Engineer: Let's start with the sequences. The target is a pentatricopeptide repeat-containing protein, or perhaps one domain of it, from Phaseolus angularis: MSNKQKIHLHCHSRPPSPDHDNVHNSVSQFRSMFHMRPLPSIYQFGQILGSLTRMKHYSTTTSLFKQMELKGIQSNLVILNIVIYCFWSLS
The binder is a nanobody, and this is the starting design: QVQLQESGGGLVQPGGSLRLSCSASGSISSILLMGWYRQALGKQRELVANILRDGRTIYIDSVKGRFTISRDNAKNMVYLQMNSLKPEDTAVYFCNALSDDPSGPYGFSVYWGQGTQVTVSS

Co-folded model of the target and the binder:
């Protein structure tokens, strides 16, 4: 009973803590992209940064942007405006 | 949709002053920040200054103390007062706005004016 019920409940897609899991997955995806060859497009980096900003995870967004800059990945003006907004929102 | 219109560019001598203006219209309640960028011939467009609705400002180092960004929320205007102008300030200056737009790139939209030329030369 308990083991089958636990397996069924886990497979029942019980929602995890959504903000924490979504942020963790986004950070993991973003960081893994630094190791891809060829590097993903700036659009793929921007999609994650924009998603985090819309979720109001401003410090996470600025931290990932700094990592992107340290890796020499050139940004674009839309991402720059988003990151400036995030820096402001932390103040 | 946001529409931006710049004015105030022109030709000045080194040490001179200009005041750029930007009017915003349309869906202005969605605007999160506004600012000025510039693009010199053969260079990439670069940030000059940003201003938020509450009046906080950001400047690049090369313009601090010479340029002042300000806004009039009642008129939906943003201004850039440029003093002590130098030849290296020569560029096309663009007003821009970042807005909350779930359908835009990355969930945001950036709007640009058409630009106004600033030329600093003797």
């Amino acid at each position: 009973m308990s083991n089958k019920q636990k397996i069924h409940l886990h497979c029942h897609s019980r929602p995890p803590s959504p903000d924490h899991d979504n942020v963790h997955n986004s950070v993991s995806q973003f960081r893994s992209m630094f190791h891809m060859r060829p590097l993903p497009s700036i659009y793929q980096f921007g999609q994650i940064l924009g998603s985090l900003t819309r979720m109001k995870h401003y410090s996470t967004t600025t931290s990932l942007f700094k990592q992107m800059e340290l890796k020499g990945i050139q940004s674009n003006l839309v991402i720059l405006n988003i990151v400036i907004y995030c820096f402001w929102s932390l103040s | 949709q946001v529409q931006l219109q710049e004015s105030g560019g022109g030709l000045v001598q080194p040490g001179g002053s200009l005041r750029l203006s930007c009017s915003a219209s349309g869906s202005i309640s969605s605007i999160l920040l506004m600012g000025w960028y510039r693009q010199a011939l053969g260079k990439q467009r670069e940030l000059v200054a940003n201003i938020l609705r509450d009046g906080r400002t950001i400047y690049i180092d090369s313009v601090k103390g010479r340029f002042t960004i300000s806004r009039d929320n009642a008129k939906n205007m943003v201004y850039l007062q440029m003093n002590s102008l130098k030849p290296e300030d020569t560029a096309v200056y663009f007003c821009n706005a970042l807005s909350d737009d779930p359908s835009g790139p990355y969930g945001f939209s950036v709007y640009w004016g058409q630009g106004t030329q600033v030329t600093v030369s003797s």
How does it sit?

Analyst: It lies across helices of the target, with all three CDRs and some framework residues in contact. From CDR3, the binder's Tyr106 reaches a largely nonpolar patch around the target's Tyr43, Val78, Ile79 and Ile82, while Phe108 and Asp100 sit by the target's Arg54. CDR1 and CDR2 cover the target's Ile84, Tyr85 and Trp88. Everything here, structures and binding effects alike, is computer prediction; none of it has been measured at the bench.

Engineer: The first mutant is Y106L/F108Y, two swaps in CDR3. What is at stake?

Analyst: Tyr106 packs against the target's Tyr43, Gly46, Gln47, Val78, Ile79 and Ile82 and hydrogen-bonds to Asn76. Phe108 packs on Gly50, Thr53, Arg54 and Ile82. The double swap is predicted to weaken binding, so the start remains the current lead. Leu106 loses Tyr43, Ile79 and the hydrogen bond, and Tyr108 loses Gly50. Reduced packing may be the cause, but the pair can't be split.

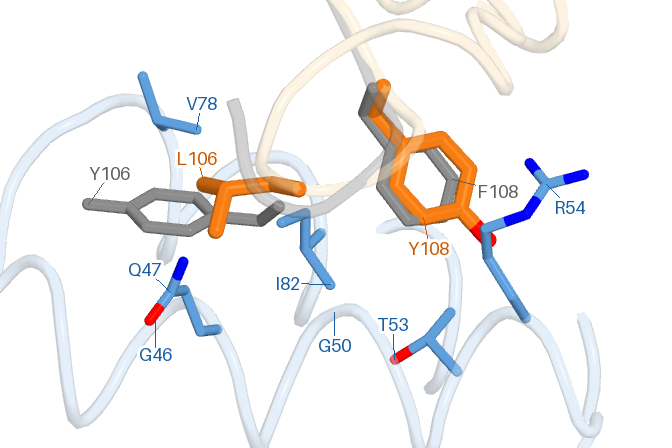
Y106L and F108Y in close-up, old side chains gray, new ones orange, and target residues including Gly46, Gln47, Arg54 and Ile82 blue. In every panel, a dashed line is a polar contact in that particular model; the text goes by what most predictions agree on, which may be fewer bonds.

Engineer: Next is I58L/V110L, one swap in CDR2 and one in CDR3.

Analyst: Ile58 only grazes the target's Ile84, while Val110 packs on Val78 and Asn81. Together the swaps are computed to be favorable, and this mutant becomes the current lead. Leu58 now packs on Trp88, and Leu110 adds Leu77 to its old partners, though the binder's Leu98 gives up Tyr85. The likely benefit is more nonpolar contact, with the credit shared.

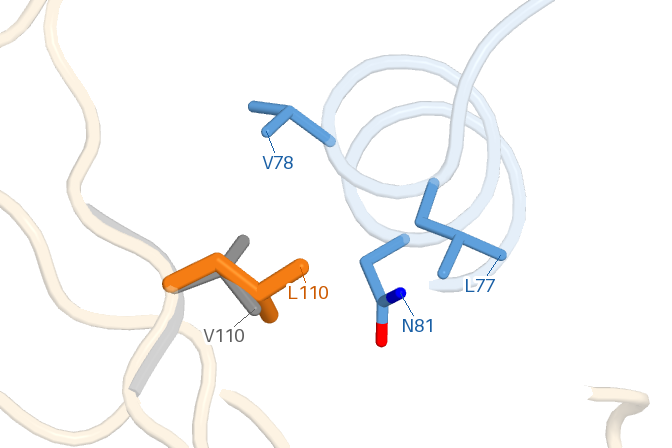
V110L in close-up, with the target's Leu77, Val78 and Asn81.

Engineer: On that lead, L52N/N96D puts a polar residue in CDR2 and an acid in CDR3. What did the old pair do?

Analyst: Leu52 packs on the target's Tyr85 and Trp88, and Asn96 hydrogen-bonds to Asn81. The result is a predicted gain, and the double mutant is carried forward. Asn52 keeps only Trp88, and Asp96 still hydrogen-bonds to Asn81. Nearby, the binder's Arg56 trades a hydrogen bond to Trp88's backbone for one to Ser91. These contacts don't plainly account for the gain.

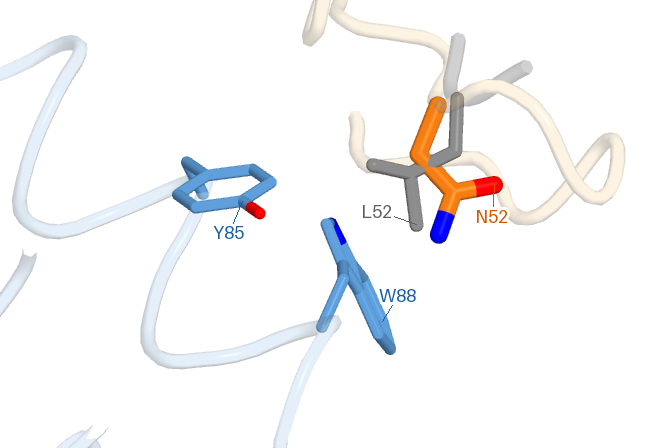
L52N in close-up, with the target's Tyr85 and Trp88.

Engineer: Now T57F/L98K: an aromatic in CDR2 and a positive charge in CDR3.

Analyst: Thr57 has only slight contact with the target's Trp88, but Leu98 packs on Asn81 and Ile82. This mutant is predicted to weaken binding by a large margin, and the current lead stands. The model finds no placement it trusts, so there are no new contacts to read. Lysine's charge probably suits the space beside Ile82 poorly, though Phe57 could share the blame.

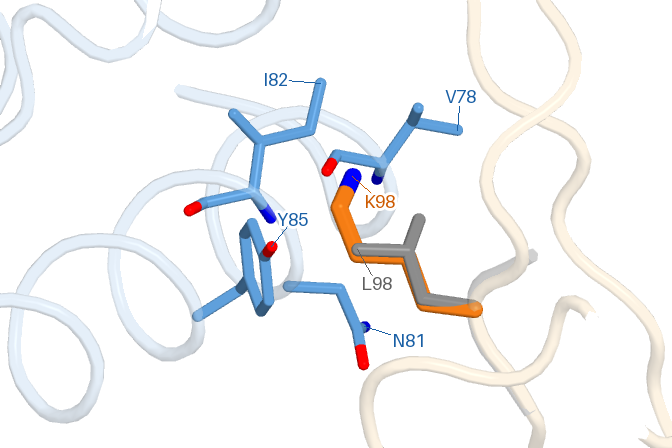
L98K laid onto the earlier design's pose, with the target's Val78, Asn81, Ile82 and Tyr85.

Engineer: What if the charge at 98 is negative? The mutant is L98D/F108M.

Analyst: Leu98 has the same partners as before, and Phe108 packs on the target's Gly50, Thr53, Arg54 and Ile82. The pair is computed to be strongly unfavorable, leaving the lead unchanged. Again the predicted pose is too uncertain to interpret. An acid in a mostly nonpolar spot is a plausible culprit, but the loss of the aromatic ring at 108 can't be excluded.

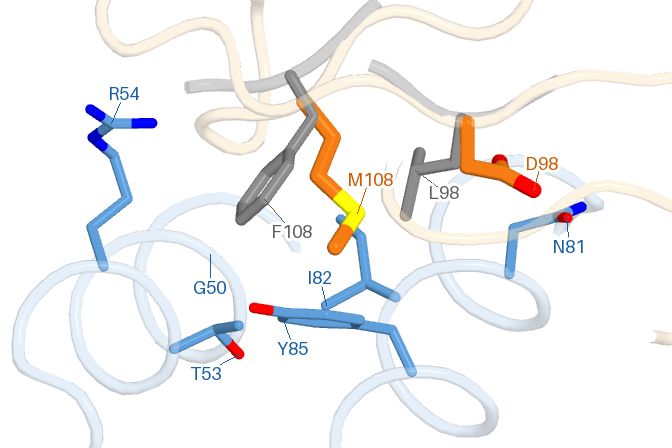
L98D and F108M laid onto the earlier design's pose, with target residues including Gly50, Arg54, Asn81 and Ile82.

Engineer: Then a single swap, Y106M. Does that side chain need its ring and hydroxyl?

Analyst: In the current lead, Tyr106 still has its broad packing and its hydrogen bond to the target's Asn76. The swap is predicted to be neutral, so it isn't adopted. Met106 loses Gln47 and the hydrogen bond but keeps Tyr43, Gly46, Val78, Ile79 and Ile82. A long nonpolar side chain seems able to stand in for tyrosine here.

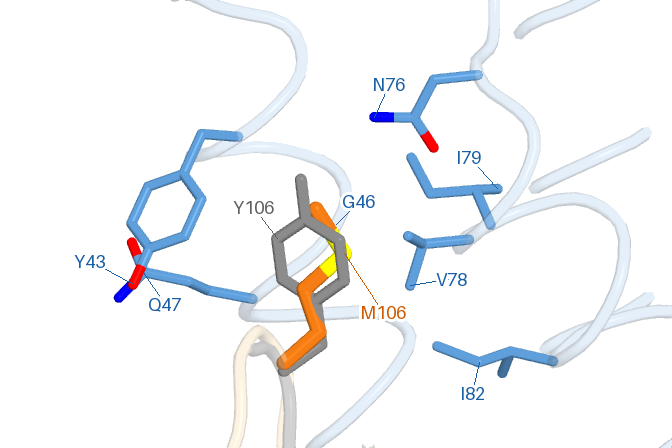
Y106M in close-up, with target residues including Tyr43, Asn76, Val78, Ile79 and Ile82.

Engineer: D101S/F108Y brings tyrosine back to 108, this time with a change next to Asp100.

Analyst: Asp101 only brushes the target's Arg54, whereas Phe108 packs on Gly50, Thr53, Arg54 and Ile82. No real change in binding is predicted, and the lead stays put. Ser101 touches as little as Asp101 did. Tyr108 keeps all its packing and adds a hydrogen bond to Arg54's backbone, while the binder's Pro105 gains Tyr43. Retaining the aromatic ring probably preserves the contact.

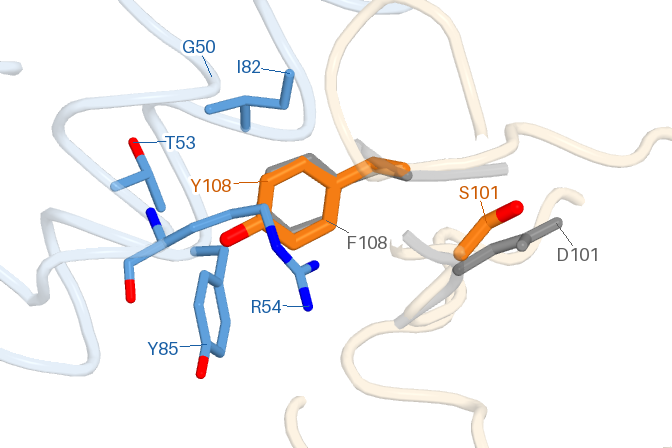
D101S and F108Y in close-up, with the target's Gly50, Thr53, Arg54, Ile82 and Tyr85.

Engineer: Y106S/L110F shrinks one CDR3 side chain and enlarges another.

Analyst: Tyr106 holds its wide patch and Asn76, and Leu110 packs on the target's Leu77, Val78 and Asn81. A large predicted loss follows, so the mutant is dropped. Phe110 keeps its partners, but Ser106 is left with only a backbone-to-backbone hydrogen bond with Ser51. The whole binder shifts, and Tyr37, Asn50 and Asp96 lose contacts with Asn81 or Ile84. Serine is probably too small to fill tyrosine's place, though the swaps came together.

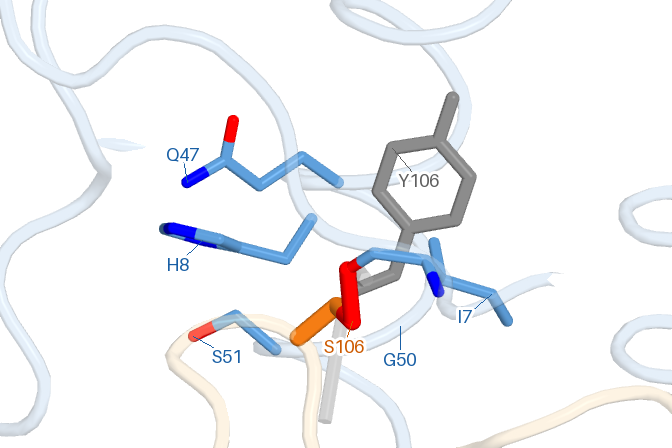
Y106S, with the old binder laid onto the new pose and the target's Ile7, His8, Gln47, Gly50 and Ser51.

Engineer: And Y106G/F108W, which removes one side chain and enlarges its neighbor?

Analyst: The old partners are as before: the patch around Tyr43 and Ile82 for Tyr106, and the stretch from Gly50 to Arg54 plus Ile82 for Phe108. This mutant is computed to be far less favorable than the lead, which stays. Gly106 makes no lasting contact. Trp108 hydrogen-bonds to Gly50's backbone and packs on Gly50, Thr53, Arg54 and Tyr85, while the binder's Pro102 leaves Arg54. The new tryptophan contacts apparently don't make up for the missing side chain at 106.

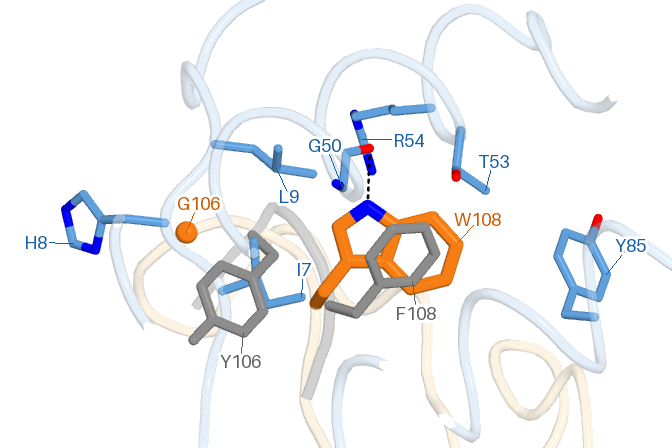
Y106G and F108W, with the old binder laid onto the new pose and target residues including His8, Gly50, Arg54 and Tyr85.

Engineer: L98E tests an acid at 98 with nothing else altered. What happens?

Analyst: Leu98 packs on the target's Asn81 and Ile82. The lone swap is predicted to weaken binding greatly, and the lead is kept. Glu98 still packs on both residues and even hydrogen-bonds to Ile82's backbone, while the binder's Leu33 loses Asn81. The likely problem is the cost of placing a charge against a mostly nonpolar surface.

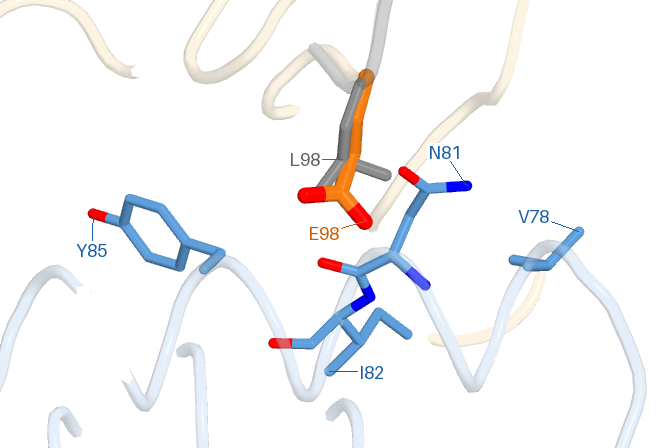
L98E in close-up, with the target's Val78, Asn81, Ile82 and Tyr85.

Engineer: Over in CDR2, R56Q removes a positive charge.

Analyst: Arg56 packs on the target's Trp88 and hydrogen-bonds to Ser91. The swap is computed to make little difference, so Arg56 stays in the lead. Gln56 keeps Trp88 but loses the bond to Ser91. That bond probably adds little at this edge of the interface.

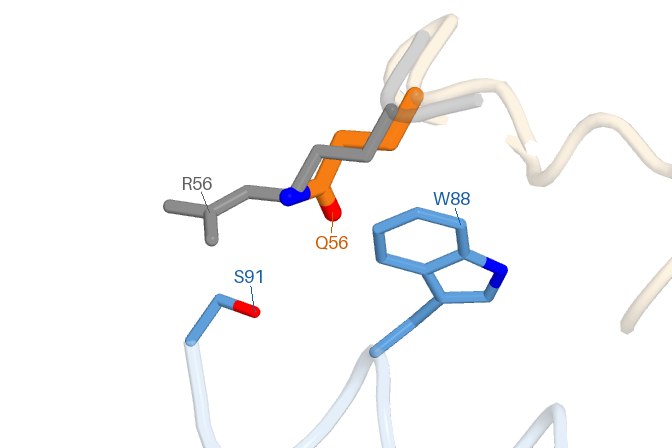
R56Q in close-up, with the target's Trp88 and Ser91.

Engineer: D100Y/D101T removes two acids side by side in CDR3.

Analyst: Asp100 forms a salt bridge with the target's Arg54, which Asp101 barely reaches. The double swap is computed to be unfavorable, and the lead holds. Tyr100 still packs on Arg54, but Thr101 has no steady contact. Tyr106 gains a backbone hydrogen bond to Arg54 as Gly107 loses its own, Pro102 leaves Arg54, and Arg45 leaves Leu77. Losing a negative charge opposite arginine is a reasonable explanation.

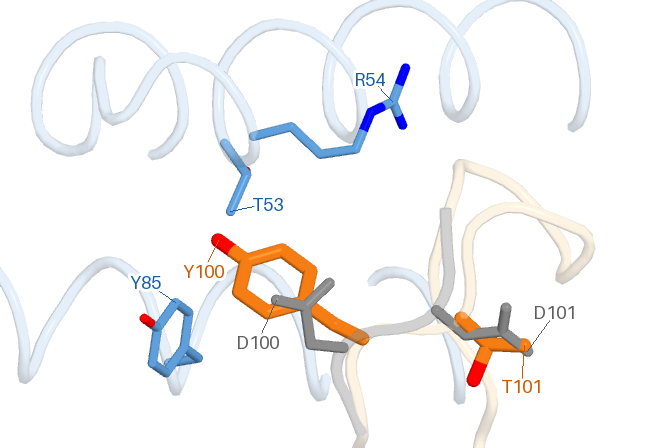
D100Y and D101T in close-up, with the target's Thr53, Arg54 and Tyr85.

Engineer: T57V/L98F keeps 98 nonpolar but makes it aromatic.

Analyst: Thr57 has its slight touch on the target's Trp88, and Leu98 its packing on Asn81 and Ile82. Binding is predicted to stay about level, so the lead doesn't change. Val57 behaves like Thr57, and Phe98 adds Tyr85. In exchange, Arg45, Asn50 and Leu58 lose packing on Leu77, Ile84 and Trp88 respectively, which may offset the gain.

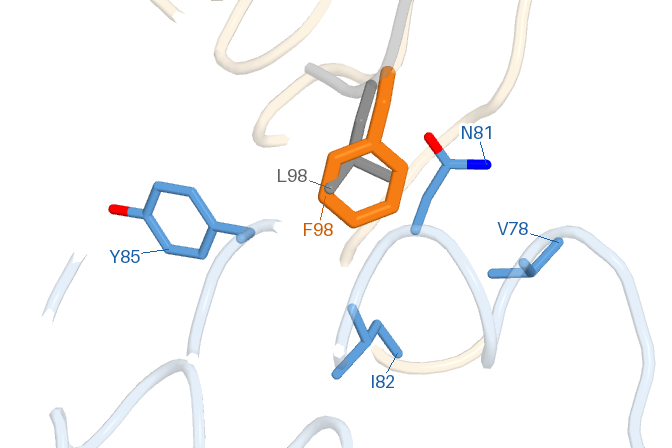
L98F in close-up, with the target's Val78, Asn81, Ile82 and Tyr85.

Engineer: L98T/P102I tries a small polar residue at 98 and a new nonpolar one at 102.

Analyst: Leu98's partners are unchanged, and Pro102 packs on the target's Arg54. It is a large predicted loss, and the lead remains. Thr98 packs on and hydrogen-bonds to Asn81 but loses Ile82; Ile102 has no lasting contact. Asp100's salt bridge disappears and Leu110 leaves Asn81, though Tyr37 gains packing there. Less nonpolar contact at 98 may contribute, but the pair hides each swap's share.

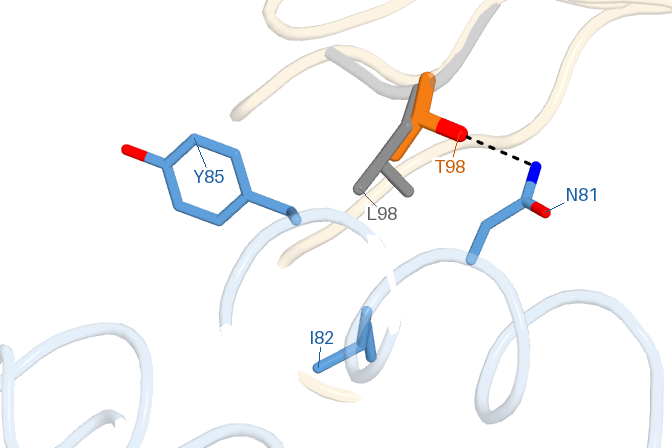
L98T in close-up, with the target's Asn81, Ile82 and Tyr85.

Engineer: In CDR1, L33Q swaps a nonpolar side chain for a polar one.

Analyst: Leu33 packs on the target's Asn81, Ile84 and Tyr85. This single swap is predicted to strengthen binding and becomes the current lead. Gln33 hydrogen-bonds to Asn81's side chain and to the backbones of Asn81 and Tyr85, and still packs on Tyr85. Asn50 gains a hydrogen bond to Trp88 and Leu58 gains Phe87, while Leu98 leaves Ile82. Glutamine's polar group probably suits the polar groups here better than leucine could.

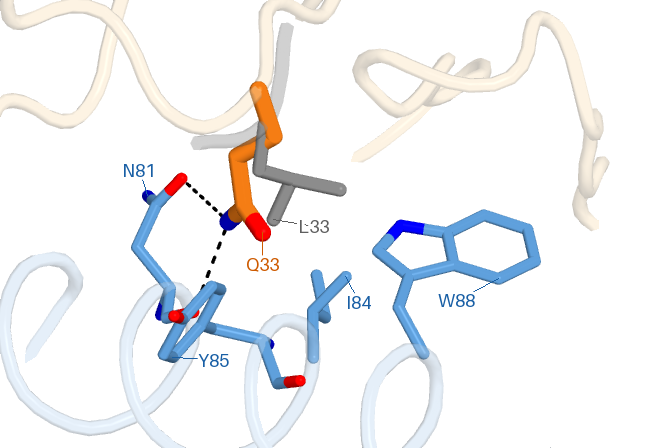
L33Q in close-up, with the target's Asn81, Ile84, Tyr85 and Trp88.

Engineer: From that lead, N50D/L98V adds an acid in CDR2 and trims 98.

Analyst: Asn50 packs on the target's Ile84 and hydrogen-bonds to Trp88; Leu98 now packs on Asn81 and Tyr85. The pair is predicted to weaken binding severely, so it goes no further. With no pose the model trusts, contacts can't explain the drop. The new charge at 50 and the smaller side chain at 98 are both possible causes.

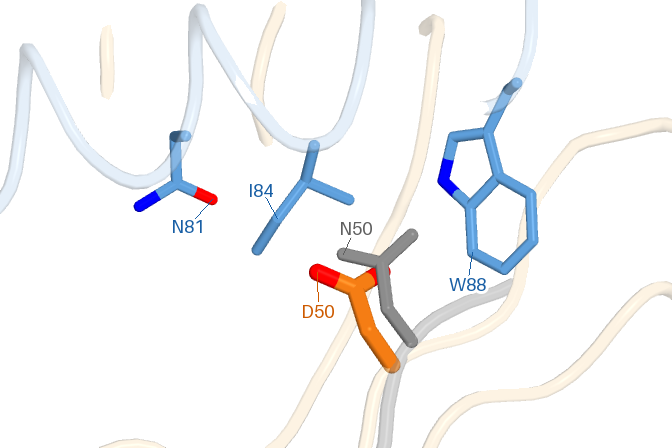
N50D in close-up, with the target's Asn81, Ile84 and Trp88.

Engineer: And Q33F/D101Y, which puts an aromatic in each of two loops?

Analyst: Gln33 has its hydrogen bonds to the target's Asn81 and Tyr85, and Asp101 just skims Arg54. The mutant is computed to be unfavorable, and the lead survives. Phe33 packs on Asn81, Ile84, Tyr85 and Trp88 but has no hydrogen bonds; Tyr101 finds no steady contact. Leu47, Asn50 and Leu58 also lose partners. Missing polar contacts at 33 may explain it, though Tyr101 could contribute.

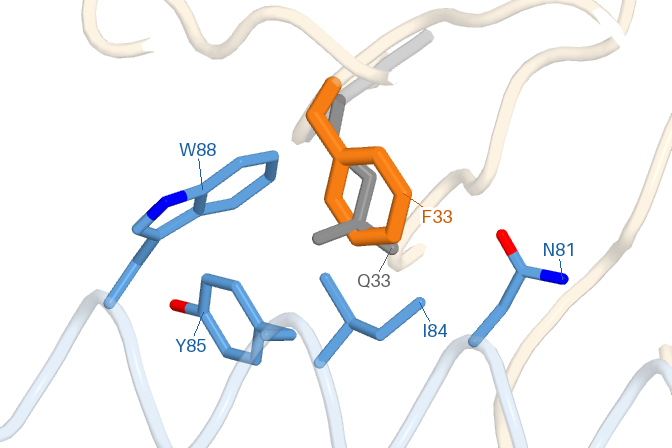
Q33F in close-up, with the target's Asn81, Ile84, Tyr85 and Trp88.

Engineer: So which design finishes as the best?

Analyst: The L33Q mutant, which also carries I58L, V110L, L52N and N96D. It is predicted to bind far better than the start, with a confidently modelled interface. Its sequence is: QVQLQESGGGLVQPGGSLRLSCSASGSISSILQMGWYRQALGKQRELVANINRDGRTLYIDSVKGRFTISRDNAKNMVYLQMNSLKPEDTAVYFCDALSDDPSGPYGFSLYWGQGTQVTVSS

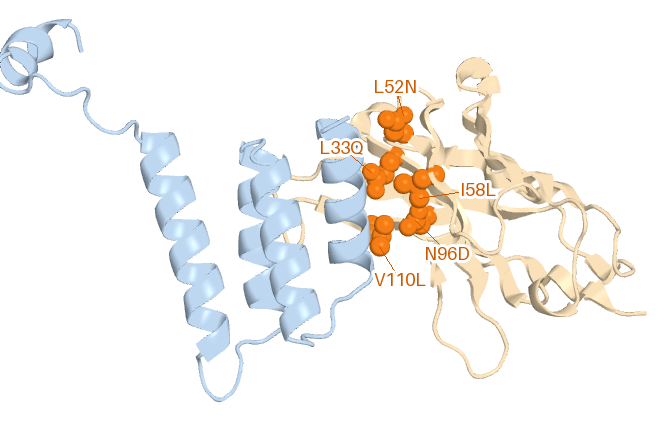
The whole final complex, target pale blue and binder pale orange, with the side chains that differ from the start as orange spheres.

Engineer: What, then, does this target want from a binder?

Analyst: The predictions favor a large nonpolar anchor at 106, over the target's Tyr43, Val78, Ile79 and Ile82. Tyrosine and methionine score alike; serine and glycine belong to steep losses, and leucine to a milder one, always with a second swap. At 98, they favor leucine, or phenylalanine as tried with T57V. Glutamate alone is a large predicted loss, and the mutants with lysine, aspartate, threonine or valine also fall far, so charge is best avoided there.

Near the target's Arg54, an acid at 100 and an aromatic at 108 look sensible. The evidence is only paired: tyrosine at 108 is neutral in one mutant and part of a loss in another. At 33, glutamine has the clearest support, because its gain came alone, by hydrogen bonding to Asn81 and Tyr85. Leucines at 58 and 110 are favored as a pair, as are Asn52 and Asp96, without showing which matters more. At 56, arginine and glutamine look equivalent. The broad lesson is to cover the nonpolar patch with large uncharged side chains, answer Arg54 with a negative charge, and place polar groups where Asn81 and the nearby backbone can meet them.